Substitutions in a nanobody against a Bradyrhizobium response regulator

The target was a response regulator receiver protein from Bradyrhizobium macuxiense, possibly a single domain of it: MLRGIKRLLRGHGFASELFETGAALLRHGDFQSAVCLILDVNLSDGSGIELRHRLADLGVNLPVIYITGNDNHTTRMAAVASGCIAYLTKPFTARSLIEPIERLLRTAL

The starting nanobody, numbered sequentially along its chain, was: QVQLQESGGGLVQPGGSLRLSCAASGSAISDYIVGWYRQPPGKQREWVATIFIRGSTNYADSVKGRFAISRDNAKNTVYLQMNDLKPEDTAVYYCNAVDLWTSSWGQGTQVTVSS

Folding the sequences together gives this model.
Amino acid sequence: MLRGIKRLLRGHGFASELFETGAALLRHGDFQSAVCLILDVNLSDGSGIELRHRLADLGVNLPVIYITGNDNHTTRMAAVASGCIAYLTKPFTARSLIEPIERLLRTAL
Amino acid sequence: QVQLQESGGGLVQPGGSLRLSCAASGSAISDYIVGWYRQPPGKQREWVATIFIRGSTNYADSVKGRFAISRDNAKNTVYLQMNDLKPEDTAVYYCNAVDLWTSSWGQGTQVTVSS
Repeated sequence: MLRGIKRLLRGHGFASELFETGAALLRHGDFQSAVCLILDVNLSDGSGIELRHRLADLGVNLPVIYITGNDNHTTRMAAVASGCIAYLTKPFTARSLIEPIERLLRTAL
Repeated sequence: QVQLQESGGGLVQPGGSLRLSCAASGSAISDYIVGWYRQPPGKQREWVATIFIRGSTNYADSVKGRFAISRDNAKNTVYLQMNDLKPEDTAVYYCNAVDLWTSSWGQGTQVTVSS
């Protein structure tokens, strides 16, 4: 999954840094140079939605795209309430990931 | 489990400077994201600045250009350099160390800016 996403983003001109856990993201992430976050809702070490809230408390207010393998009403509502630019269920198309990022960059200019 | 002790607060005139310290014990401060927060009189606590584990920093708009957060791993301490202080900077300042799902707070240090 992660390597496929990295290759897809590179194919569209986007650099990316991959993290397998929320802890790794917090320890090693470079949030100042990033344009958005792509978060799995169900990380091996916790909730991607909770991680987004913790990052906001630390002053990181980047746009977020959520991905999930287990979509349900409660999870979708929590993700939308947290403020995301896309909520994607696995499997997702390349376009469904790339298009929100491109829209974000057009709007920010 | 990291323990935090703030110091360096005090009374200062507008335009003055103070440096706050957040000294850590029990663990290496370099393993944590550290934030400074402040609670003005009668208001909710608000975020001021963050230093991430890799050393990048971020600031609230109200303090950009006036405040600088830094870390000294040898002294196990995070600093908040506050320049060009204004009366609206009056608050109790807290540091917070975050390791994923846990956080530790210091006790706070009072900063008062008045003529």

All structures here were modeled, so every effect on binding is a prediction rather than a measurement.

The first mutant combined T50E and F52V in CDR2 and was predicted to lower binding sharply. In the template, the best design so far, T50 packed against target L58 and hydrogen-bonded to its backbone, while F52 lay against target F31 and V60. The mutant had no reliable pose. A charge beside leucine or the loss of the ring could each have been responsible.

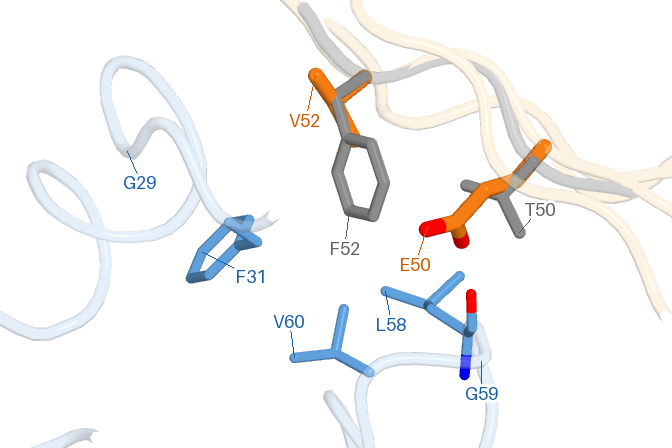
T50E and F52V are overlaid on the template's pose near target F31, L58 and V60, with old side chains gray, new ones orange and target residues blue. The close-ups each come from a single predicted structure, whose polar contacts are dashed; some don't hold up in repeat predictions, and the text doesn't count them.

Following R54Y in CDR2, the target was expected to be bound far worse than by the template. The binder's arginine had rested on target H28 and hydrogen-bonded to its backbone. Tyrosine gave no credible pose, perhaps because its large, rigid ring fitted this spot poorly.

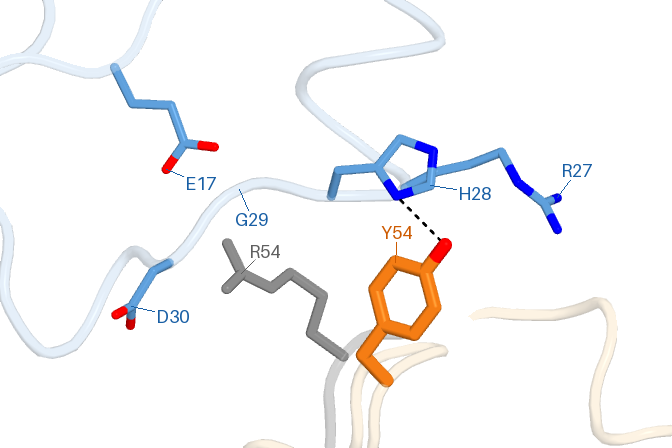
R54Y is shown near target R27, H28 and G29.

Once T57V in CDR2 and L100F in CDR3 were introduced, the modeled binding was about as tight as before. Binder position 57 went from grazing target Q32 to bonding with it through the binder's backbone. F100 kept leucine's packing on target A23 and D45 and its backbone bond to target R54, but lost target G22. Neither substitution was kept.

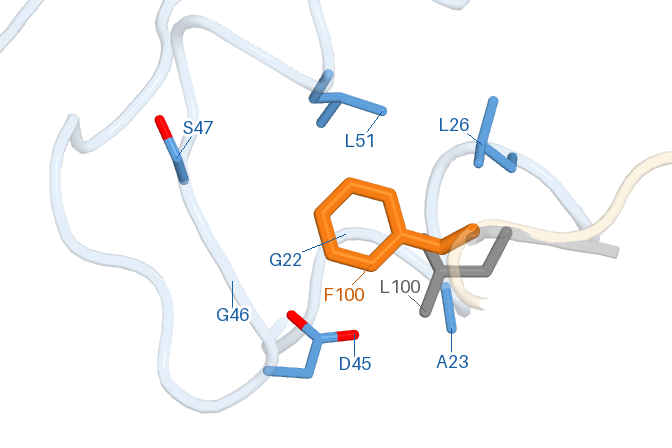
L100F is shown near target G22, A23 and D45.

Applied to the template, F52Y with T57V was predicted to disfavor binding. Y52 still packed on target F31 and V60 and added a hydrogen bond to the backbone of target L58, while V57 only brushed target Q32. Binder N58 and V98 also gained packing, so the contacts did not explain the decline.

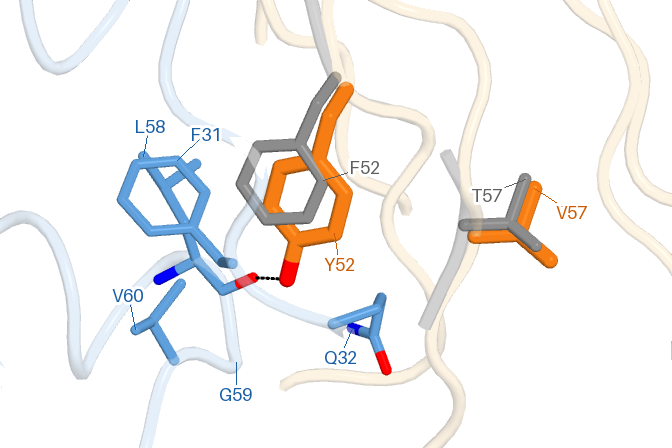
F52Y and T57V are shown near target F31, Q32, L58 and V60.

F52I was likely a large setback. With isoleucine replacing the ring that had lain on target F31 and V60, no dependable pose emerged. Both side chains are hydrophobic, so size or shape probably mattered as well.

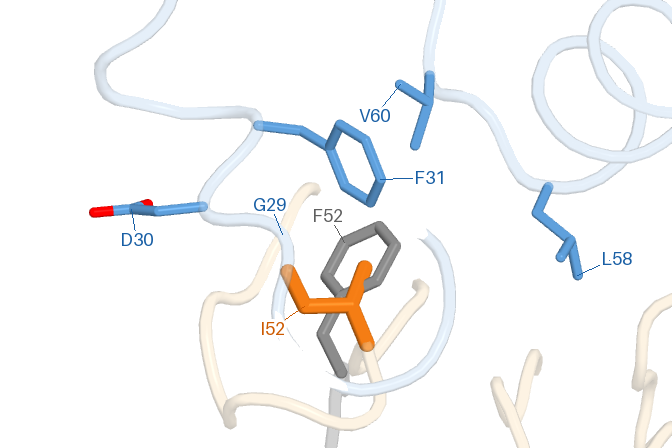
F52I is shown near target F31, L58 and V60.

Here F52L lowered predicted binding steeply, also leaving no trustworthy pose. Leucine branches farther from the backbone than isoleucine, yet it fared no better. This suggested that the patch formed by target F31 and V60 suited a flat aromatic face.

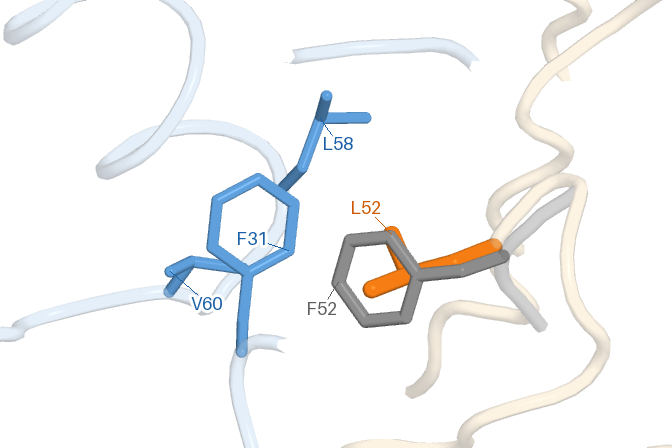
F52L is shown beside target F31, L58 and V60.

Following T50A and the CDR3 substitution D99S, the target was expected to be held much more weakly. Alanine lacked the hydroxyl with which T50 bonded to target L58, and serine lacked the charge for D99's salt bridge with target R27. The mutant could not be placed with confidence, and the two effects could not be separated.

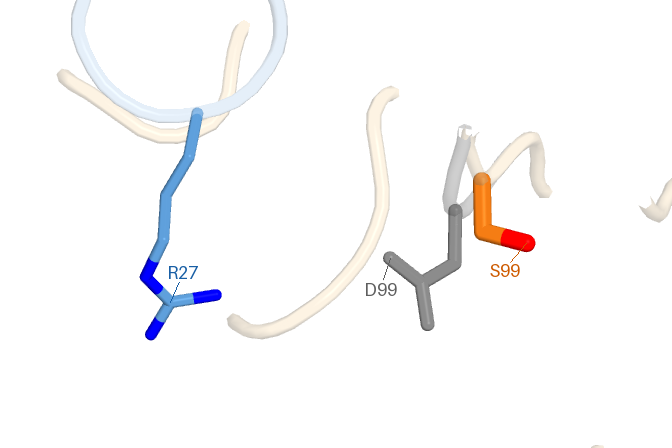
D99S is shown beside target R27.

Once T50Y was introduced, the nanobody became a far weaker binder in the prediction, with no convincing pose. Tyrosine has a hydroxyl too, but carries it at the end of a bulky ring. It probably could not reproduce threonine's close packing and hydrogen bonding at target L58.

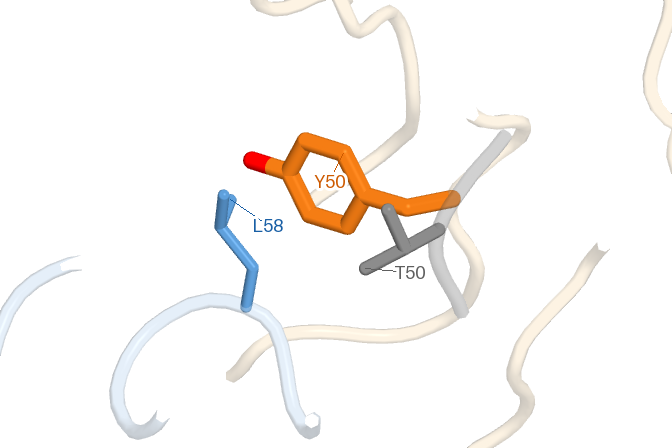
T50Y is shown beside target L58.

Applied to the template, N58R in CDR2 was computed to be roughly binding-neutral. Asparagine had hydrogen-bonded to the backbone of target G59. Arginine kept that bond, reached the backbone of target F31 and packed on target V60. The cost of ordering a long, charged side chain may have offset these gains, and the template stayed unchanged.

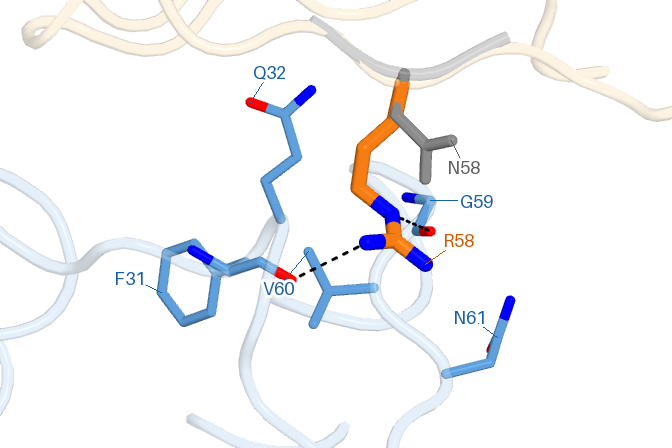
N58R is shown near target F31, G59 and V60.

F52Y on its own was likely a setback. The ring stayed on target F31 and V60, again with a hydrogen bond to the backbone of target L58, and binder N58 gained packing on target Q32. However, binder V98 and L100 lost their contacts with target R54. Accommodating the hydroxyl may have shifted the binder at CDR3's expense.

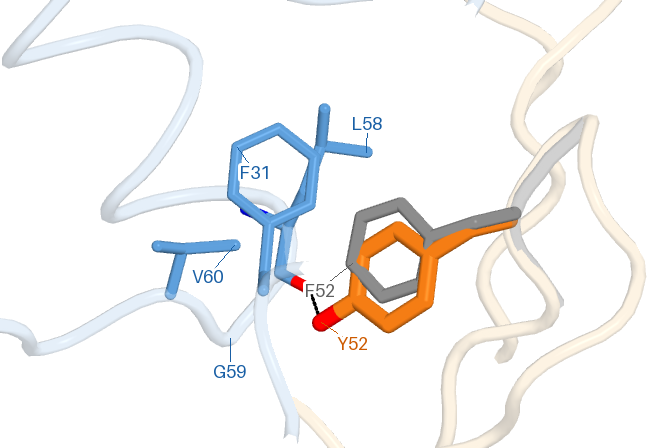
F52Y is shown near target F31, L58 and V60.

Here L100M raised predicted binding, and the mutant became the template. Methionine kept leucine's packing on target G22, A23 and D45 and extended it to target L26, G46 and L51, although the backbone bond to target R54 was absent. Its flexible, unbranched chain seemed to reach into this pocket better than leucine or phenylalanine. Elsewhere, binder D31 took over from D99 as the salt-bridge partner of target R27, binder Y37 and V98 gained packing on target D57 and L58 respectively, and binder W101 left target E50 and L51.

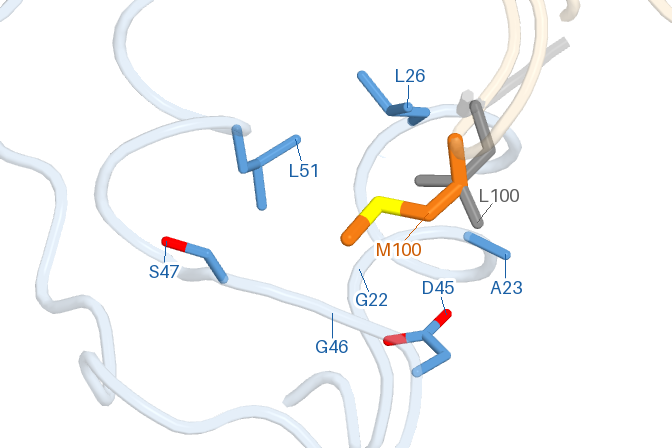
L100M is shown among target G22, A23, L26, D45, G46 and L51.

Following I53S in CDR2, the target was expected to be bound far worse than by the new template. Serine still touched target R27, as isoleucine had, so the contacts alone did not account for the drop. The larger nonpolar side chain may have covered the arginine's aliphatic stem more fully.

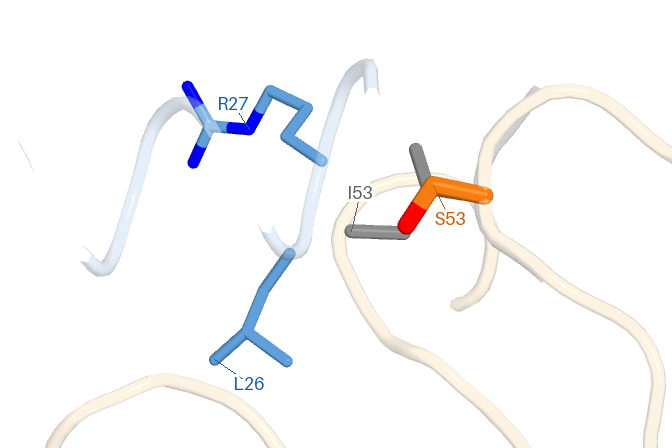
I53S is shown near target L26 and R27.

Once I33S in CDR1 and W101Y in CDR3 were introduced, the binder was predicted to be weaker. S33 kept isoleucine's contact with target L58 but lost target L26. Y101 traded tryptophan's packing on target A23 and D45 for hydrogen bonds to target D45 and R54. Binder Y37 and F52 gained contacts, but the salt bridge from binder D31 and the bond from binder T102 to target R54 disappeared. Reduced nonpolar packing was a plausible cause, though neither substitution was tested alone.

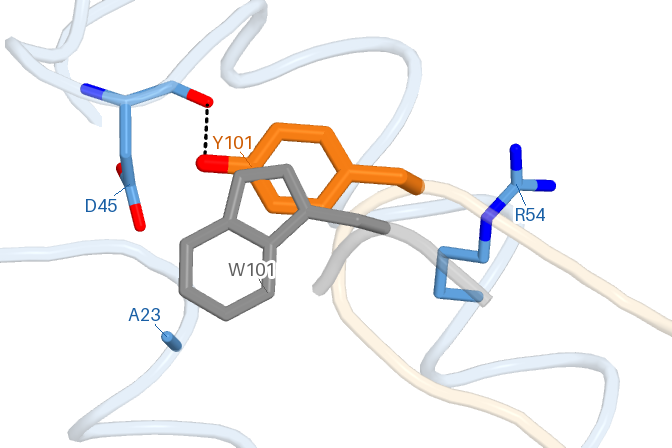
W101Y is shown near target A23, D45 and R54.

Applied to the template, T102E in CDR3 disfavored binding in the model. Threonine and glutamate both bonded to target R54 through the binder's backbone, and the new charge formed no salt bridge with that arginine. The unchanged contact left the loss unexplained.

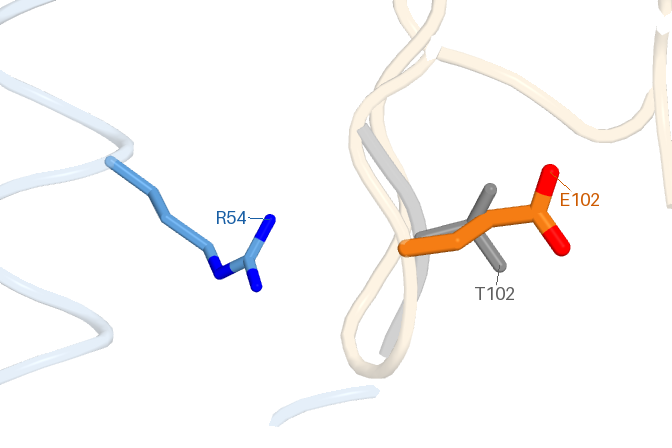
T102E is shown beside target R54.

R54H together with N58L was likely an improvement, and both were carried into the template. Binder H54 still packed on target H28, but its hydrogen bond moved from that residue's backbone to the backbone of target G29. The compact ring may have fitted where tyrosine's had not. Binder L58 exchanged asparagine's bond to target G59 for packing on target Q32 and V60, a natural role for a nonpolar side chain. Either substitution, or both, could have produced the gain.

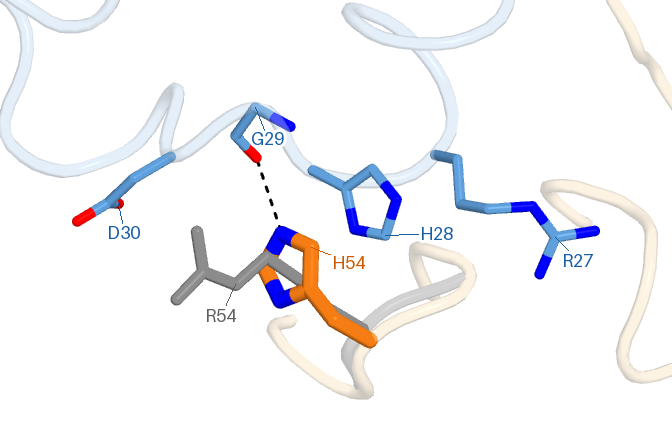
R54H is shown near target H28 and G29.

Here T50V with the CDR3 substitution S103P lowered predicted binding greatly. Valine, nearly threonine's shape without the hydroxyl, kept the packing on target L58 but lost the hydrogen bond. Proline, like serine, only skimmed target R54, but could have constrained the loop. Binder M100 lost target G22 and L26 and binder V98 lost target L58, while binder W101 gained packing on target D45, E50 and L51. Neither substitution could be blamed alone.

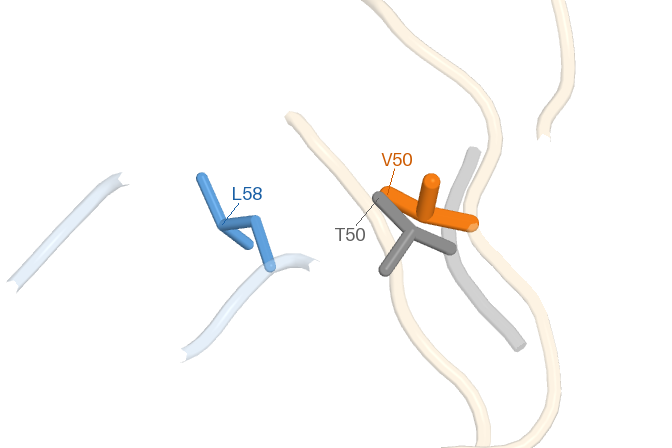
T50V is shown beside target L58.

The best design overall carried R54H, N58L and L100M. It was predicted to bind far better than the starting nanobody, with moderate confidence in the modeled interface. Its sequence was: QVQLQESGGGLVQPGGSLRLSCAASGSAISDYIVGWYRQPPGKQREWVATIFIHGSTLYADSVKGRFAISRDNAKNTVYLQMNDLKPEDTAVYYCNAVDMWTSSWGQGTQVTVSS

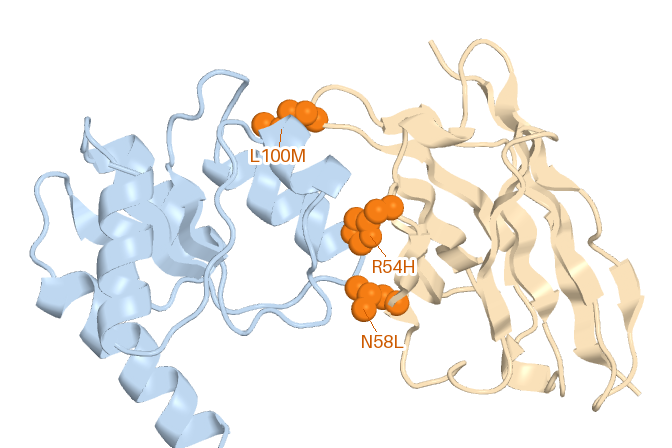
The final complex is shown with the target pale blue, the binder pale orange and the side chains that differ from the start as orange spheres.

Taken together, the predictions favored nonpolar packing anchored by hydrogen bonds to the target's backbone. Target F31 and V60 were best served by phenylalanine at binder position 52, and the pocket around target A23, L26 and L51 by methionine at 100. Target L58 was surrounded by binder I33, V98, the framework residue W47 and T50, whose small size and hydroxyl both appeared useful. Target R27 was met by isoleucine at 53 and an acidic partner, finally binder D31, while framework Y37 held target D57 and binder W101 lay by target A23 and D45. Histidine at 54 and leucine at 58 of the binder were favored as a pair, facing target H28, G29, Q32 and V60.

The predictions argued against aliphatic residues or tyrosine at binder position 52, tyrosine at 50 or 54, serine at 53 and glutamate at 102. Every mutant that replaced T50 fared much worse, though most carried a second substitution, and shrinking I33 and W101 together was also unfavorable. Extra hydrogen bonds, as with F52Y and N58R, were not enough to improve predicted binding.